# A nanobody against the Eubacterium UPF0102 protein DW006_06585

The nanobody covers a mixed surface on its target, the UPF0102 protein DW006_06585 from Eubacterium. Strands offer backbone hydrogen bonds, helices and the N-terminal loop supply hydrophobic side chains, and a few charged residues lie among them.

Target sequence: MILRGTMNTRKVGGFYEKKAIEYLKKENFKIIASNYSCKIGEIDVIASKEDTLHFIEIKYRKNLMYGNPLEAVNYRKQQKIYKTAMWFLNENQIFMDFQCSFDVIAITEEQIRYIYNCFGVM

Starting binder: QLQLVESGGGLVQAGGSMRLSCAASGSFDDTGDGWHRQAPGKQRELVAAIYERHTNYDDSVKGRFTISRDNTKNTVYLQMNSLKVEDTAVYYCARTVLGFNQESYWGQGTQVTVSS

The predicted pose of the binder on its target:
């Protein structure tokens, strides 16, 4: 195995996770891992595009986000995602030269919204 | 469906060179490839990895070993120079097909023996 850590277990996420991944492929992302987990936490999708590694949280919403702030993931979840991403990089050093971005995909019944670099500056 | 076949192993004197080849069957969009080795009584360890234009090496082989990939032949290579007795091991190629349902495939291994 060239990648370390717990990778995709056969669990292809729910309908909305599959939709998010299809969206990413149409936007020319390459899927590195889905449902990555370690003892620290979990990341829904890890994808790459143009030597940037995107750590992506997928959020399903029943309604359109009215007044849409860029806060799709609470601070506690953001910290867990960040630490999980650092674990991933430490275990998979082939990606050490990649830039990193922490993104959110918000899905409603009507649309998919991709929000880049939601956790500020890396 | 995916098969990996190693070749090129054998006996070599210390200081010598050897090239391992790993021919893969099947067609895949995006893969990460690597060579692992397992010496007697030790755990299997990653020696070298390649993904697109990026490579990574174990510290014990940096500057001596080179991983490369020929996409037209669907073959991954490990060029081993300045071989040491400590490099004696069974070498395995491995391929991870990236995507939702990642799958990892291993070759059956090829013995490399470095004599002093």
């Amino acid at each position: 195995m060239i990648l370390r850590g717990t990778m995709n277990t056969r669990k292809v996420g729910g309908f909305y996770e599959k939709k998010a991944i299809e969206y990413l492929k149409k936007e020319n992302f390459k899927i590195i891992a889905s449902n990555y987990s370690c003892k620290i936490g979990e990341i829904d999708v890890i994808a790459s595009k143009e030597d940037t590694l995107h750590f992506i949280e997928i959020k399903y919403r029943k309604n359109l986000m009215y007044g849409n702030p860029l806060e799709a993931v609470n601070y506690r979840k953001q910290q867990k995602i960040y630490k999980t991403a650092m674990w991933f990089l430490n275990e998979n050093q082939i990606f050490m030269d990649f830039q990193c971005s922490f993104d959110v995909i918000a899905i409603t019944e009507e649309q998919i919204r991709y929000i880049y670099n939601c956790f500020g500056v890396m | 469906q995916l098969q990996l076949v190693e070749s090129g192993g054998g006996l070599v004197q210390a200081g010598g060179s050897m090239r391992l080849s790993c021919a893969a069957s099947g067609s895949f969009d995006d893969t990460g490839d690597g060579w692992h080795r397992q010496a007697p009584g030790k755990q299997r360890e990653l020696v070298a990895a390649i993904y697109e234009r990026h490579t990574n090496y174990d510290d014990s082989v940096k500057g001596r070993f080179t991983i490369s990939r020929d996409n037209t032949k669907n073959t991954v290579y490990l060029q081993m120079n300045s071989l040491k007795v400590e490099d004696t091991a069974v070498y395995y190629c491995a391929r991870t097909v990236l995507g939702f349902n990642q799958e990892s495939y291993w070759g059956q291994g090829t013995q490399v023996t470095v004599s002093s």

All structures and binding effects here, however reasonable they look, are computed rather than measured. Numbering runs sequentially along each chain, with no antibody scheme. Each mutant is made from, and compared with, the parent sequence, meaning the best design so far.

## E52->Y + H54->F

With E52->Y + H54->F in CDR2, predicted affinity falls. In the parent sequence, E52 forms a salt bridge with target K30, while H54 hydrogen-bonds to target D51 and rests against I94 and F98. The mutant cannot be placed reliably, but its aromatic replacements could preserve neither the salt bridge nor the histidine's hydrogen bond.

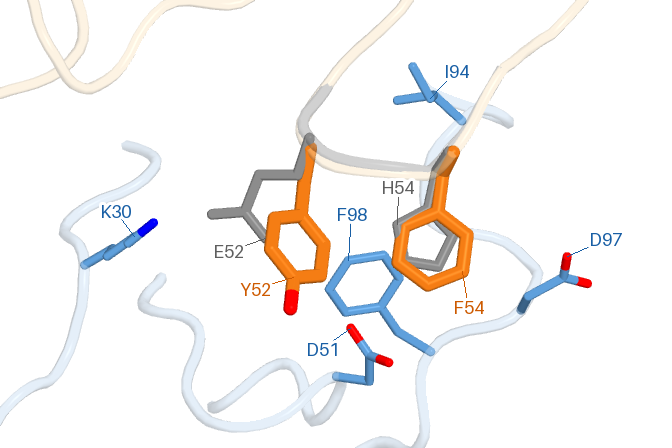
E52->Y + H54->F overlaid on the parent pose, with old side chains gray, new ones orange and target residues, including K30 and D51, blue. Each close-up shows one of several predicted models, with close polar atoms joined by dashes; the text goes by what most predictions agree on, which may be fewer bonds.

## S104->M

The predicted effect of S104->M in CDR3 is negative. Serine lies against target M1, whereas the mutant has no dependable pose. A longer side chain may be awkward here, though the contacts cannot establish why.

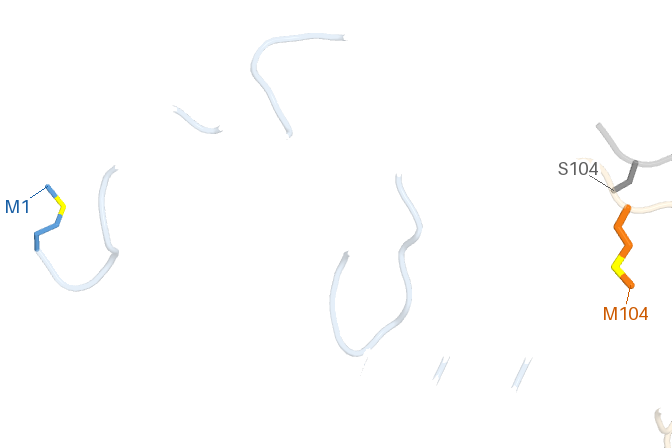
S104->M beside target M1.

## D33->Y

Swapping D33->Y in CDR1 lowers predicted affinity. Aspartate only grazes target I2, and the tyrosine's placement is uncertain, so the contacts leave this loss unexplained.

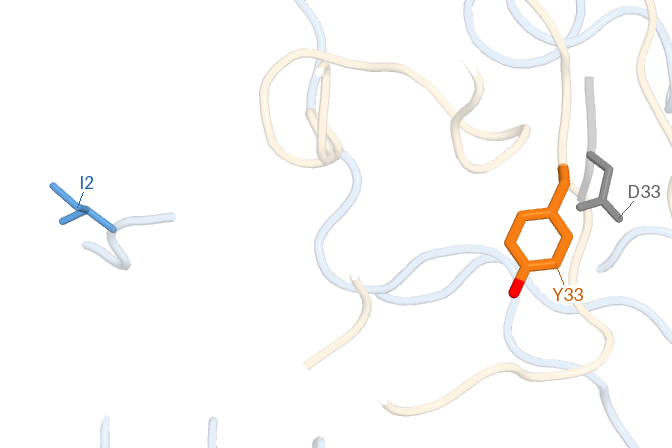
D33->Y beside target I2.

## Y51->W + N101->H

Predicted affinity falls with Y51->W + N101->H. Binder Y51, in CDR2, nestles among target I32, F95 and F98, while N101 in CDR3 merely brushes target N8, R10 and V12. No trustworthy pose emerges. Tryptophan may overfill the hydrophobic patch, but either swap could be responsible.

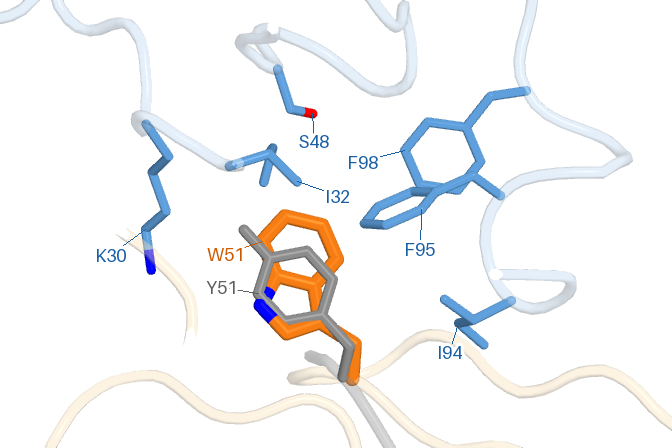
Y51->W among target I32, S48, F95 and F98.

## F100->T

F100->T in CDR3 raises predicted affinity sharply. Phenylalanine touches target I21 and uses its backbone to hydrogen-bond with target N8 and S34. Threonine instead fits against target V12, I21 and S34, suggesting that a compact, branched side chain seats this loop better than a large ring. This mutant becomes the parent sequence.

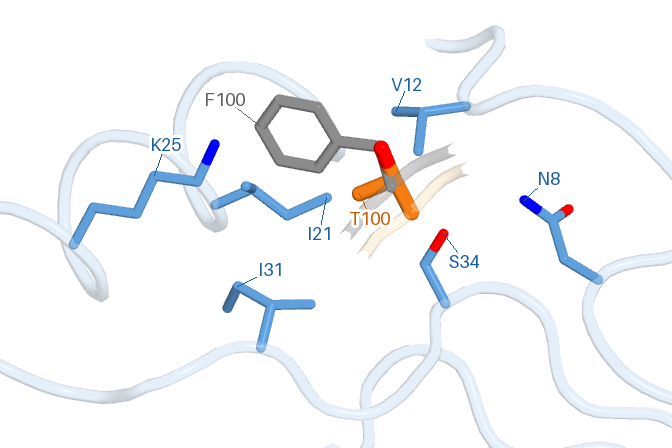
F100->T with target N8, V12, I21 and S34.

## L98->K

The predicted effect of L98->K in CDR3 is strongly negative. Leucine makes hydrophobic contact with target L3 and I32, and the lysine mutant finds no convincing placement. Stripping water from a charge to put it between nonpolar side chains is probably costly.

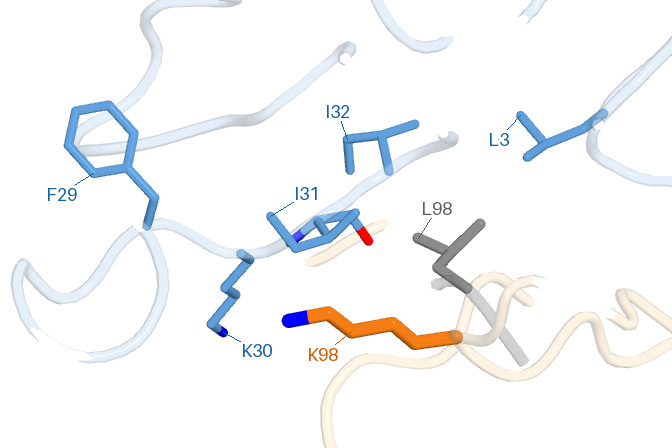
L98->K overlaid on the parent pose near target L3 and I32.

## L98->E + N101->D

With L98->E + N101->D, predicted affinity falls steeply. Binder L98 leans on target L3 and I32, whereas N101 hardly reaches target K11. The mutant's pose is unresolved. A charge at the hydrophobic contact is the likelier cause, although this pair does not separate the swaps.

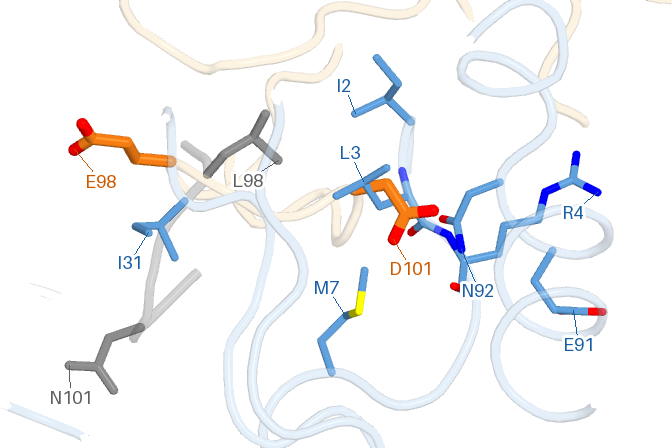
L98->E + N101->D overlaid on the parent pose, with target L3, R4, M7 and I31.

## Q102->V

Q102->V in CDR3 brings a large fall in predicted affinity. Glutamine touches target M7 and hydrogen-bonds to the backbone of target I32, while valine meets only target A33. The binder also shifts: its Y51 gains target I94, but its N56 leaves target Q93 and I94. The loss may reflect this rearrangement as well as the missing local contacts.

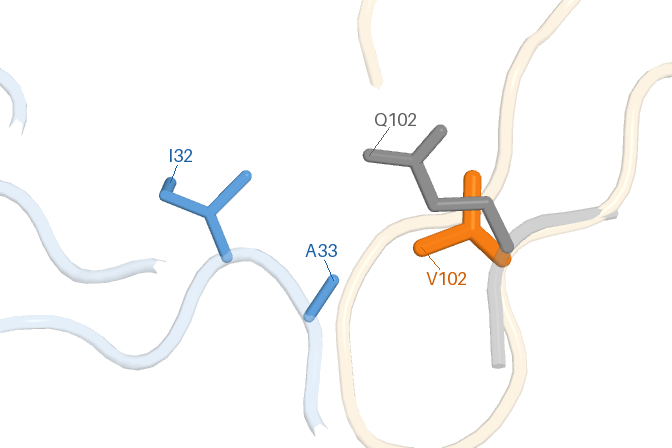
Q102->V near target I32 and A33, with the parent binder overlaid on the new pose.

## D30->N

Predicted affinity rises with D30->N in CDR1. Both side chains lie against target K30, but asparagine adds a hydrogen bond to the backbone of target I31. Its amide can donate such a bond, unlike aspartate's carboxylate, and this apparently outweighs losing the salt bridge from binder E52 to target K30. The swap is carried forward.

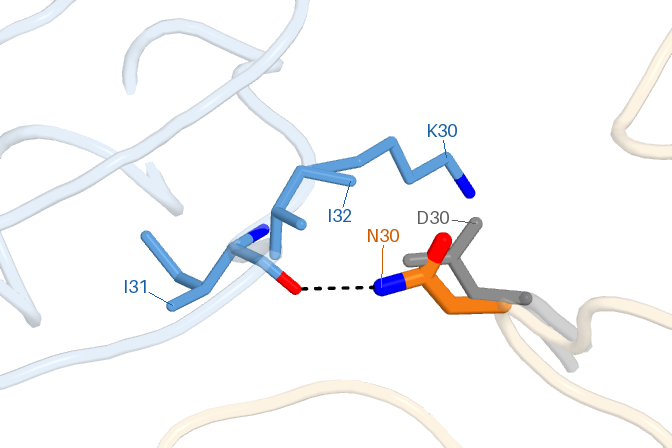
D30->N beside target K30, I31 and I32.

## N30->D + Y51->F

N30->D + Y51->F has a strongly negative predicted effect. Aspartate forms a salt bridge with target K30 but gives up the bond to the target I31 backbone. Phenylalanine keeps tyrosine's contacts with target I32, F95 and F98, yet lacks the hydroxyl that bonds to target S48 in the parent sequence. The fall exceeds the earlier gain at position 30, hinting that both hydrogen bonds matter.

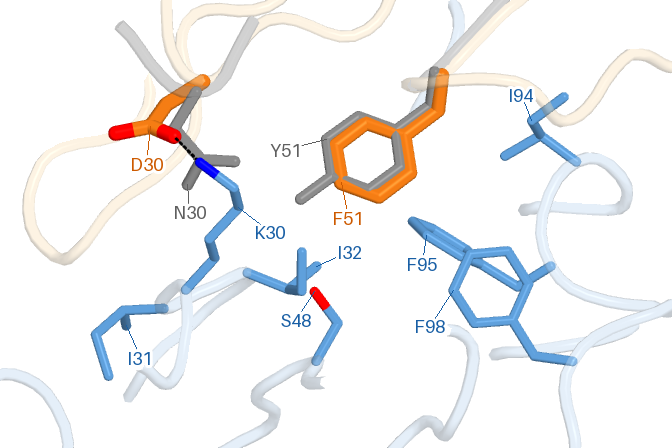
N30->D + Y51->F with target K30, I31, S48 and F95.

## T100->V

T100->V leaves predicted affinity about level. Threonine touches target V12, I21 and S34; valine keeps I21 and bonds to S34 through its own backbone. The two side chains have similar shapes, so compact branching seems more important than the hydroxyl. The parent sequence keeps T100.

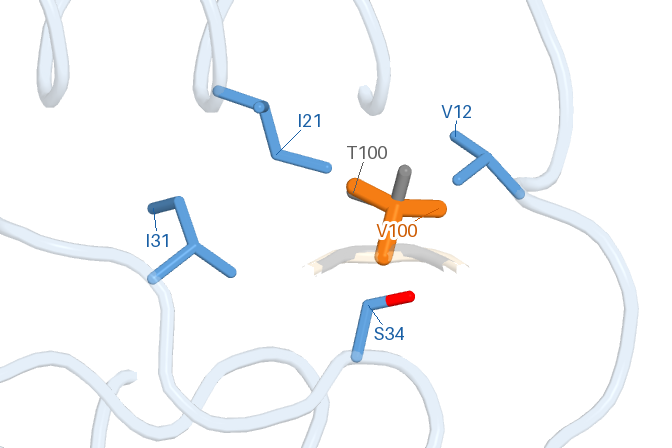
T100->V with target V12, I21 and S34.

## L98->V

Predicted affinity drops sharply on swapping L98->V. Valine still reaches target L3 and I32. Elsewhere, binder E52 regains its salt bridge with target K30 and binder N101 loses target K11. These contacts do not explain so large a fall, though the shorter side chain may fill the site less snugly.

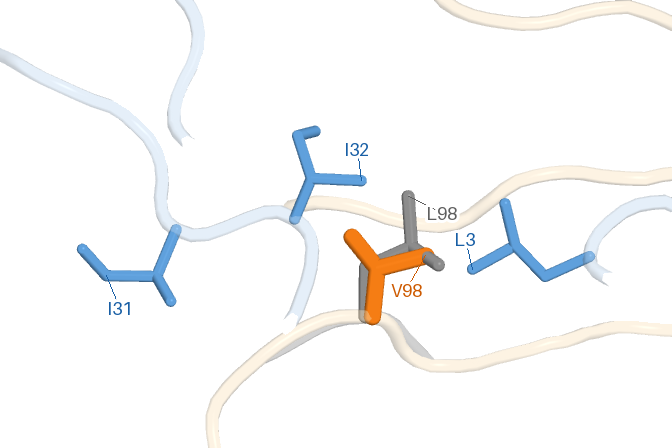
L98->V near target L3, I31 and I32.

## R53->D

For R53->D in CDR2, the predicted effect is negative. Arginine forms a salt bridge with target D51, whereas aspartate holds no lasting contact and may be repelled by that acid. Several binder contacts with target M1, I2 and L3 also disappear, so the cost may extend beyond the charge pair.

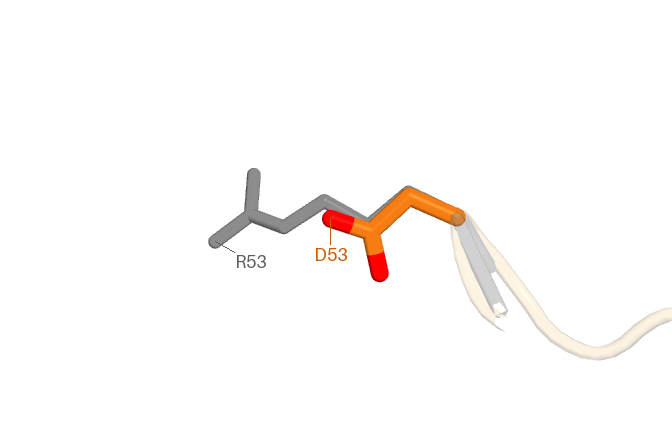
R53->D with the parent binder overlaid on the new pose and no target residue near enough to draw.

## G32->I + Q102->P

Together, G32->I + Q102->P raise predicted affinity. In CDR1, glycine scarcely reaches target I2, while isoleucine engages target I2, L3 and F95, plausibly filling a hydrophobic gap. In CDR3, proline keeps target M7 and adds A33 but loses glutamine's bond to the target I32 backbone, so that bond is dispensable in this setting. Neither swap can be credited alone, and both enter the parent sequence.

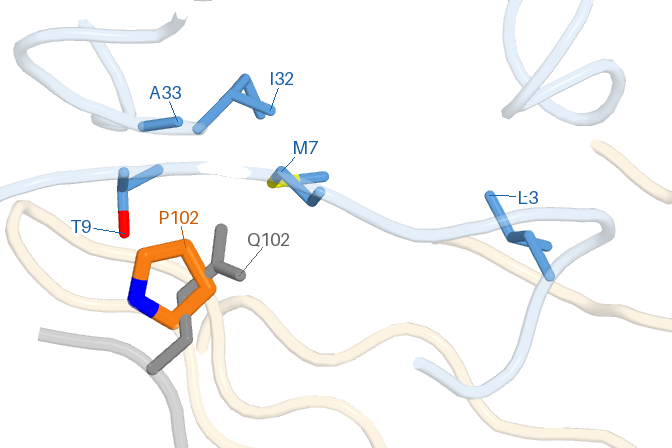
Q102->P with target M7, I32 and A33.

## N101->D + S104->I

The predicted effect of N101->D + S104->I is roughly neutral. Binder position 101 goes from no stable contact to a glancing one with target T9, and position 104 trades target M1 for I2. Both may be peripheral, or their effects may cancel. Neither swap is kept.

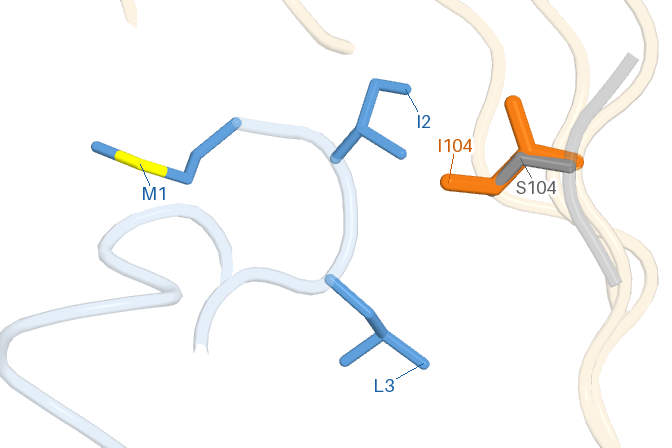
S104->I near target M1, I2 and L3.

## L98->K in the current parent sequence

In this background, L98->K lowers predicted affinity. Lysine touches target I32 as leucine does, but other CDR3 contacts loosen: binder A94 loses target I2, P102 loses target A33, and G99 loses its backbone bond with target I32. Accommodating the charge probably disturbs the loop's fit.

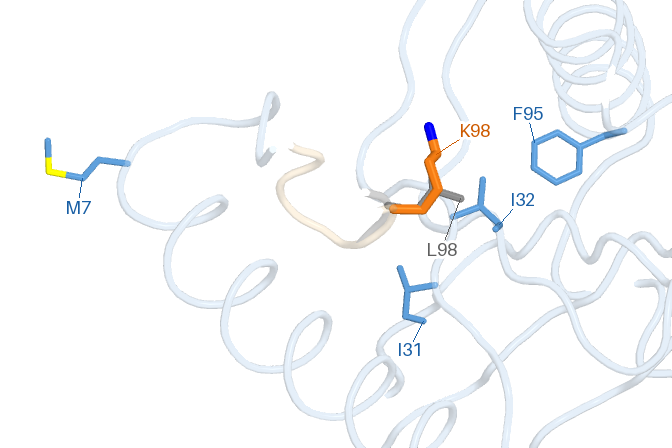
L98->K among target M7, I31, I32 and F95.

## N56->L

Predicted affinity is essentially unchanged by N56->L in CDR2. Both residues rest against target Q93 and I94, suggesting that this helical surface offers little reward for extra hydrophobicity. N56 stays.

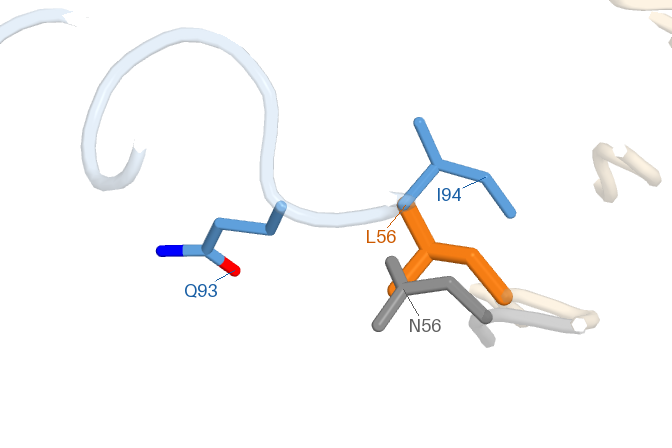
N56->L beside target Q93 and I94.

## D30->N + G32->I + F100->T + Q102->P

The best design of the series carries these four swaps, and its predicted affinity is far above that of the starting binder.

Final binder: QLQLVESGGGLVQAGGSMRLSCAASGSFDNTIDGWHRQAPGKQRELVAAIYERHTNYDDSVKGRFTISRDNTKNTVYLQMNSLKVEDTAVYYCARTVLGTNPESYWGQGTQVTVSS

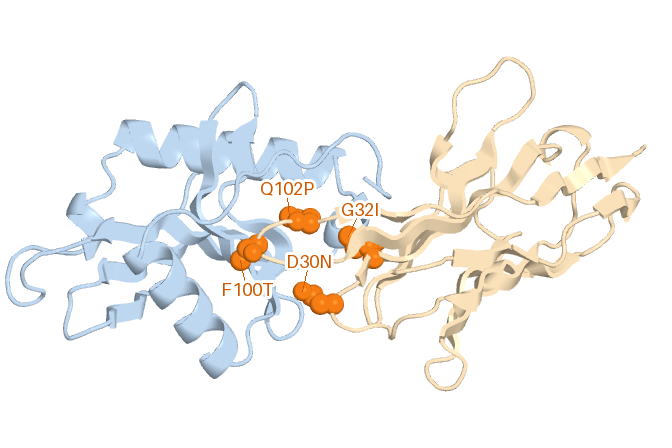
The whole final complex, with the target pale blue, the binder pale orange and side chains that differ from the start as orange spheres.

## What this target wants from a binder

The predictions favor hydrogen bonds to the target's strands, surrounded by closely fitted hydrophobic contacts. In CDR3, that means leucine at 98 against target I32, the G99 backbone paired with target I31 and I32, and a small branched residue, threonine or valine, at 100. In CDR1, they favor asparagine at 30 to bond with the target I31 backbone. Isoleucine at binder position 32 and proline at 102 are supported as a pair.

In CDR2, the favored design retains Y51, with its ring against target F95 and F98 and its hydroxyl bonded to target S48. It also keeps H54, which bonds to target D51, and arginine rather than an acid at 53.

The predictions argue against a charge or a shorter side chain at binder position 98, an aromatic ring at 33 or 100, valine at 102 and methionine at 104. Positions 56 and 101 appear more tolerant. Added hydrophobicity alone does not reliably raise predicted affinity, because each side chain must also suit the shape of its site.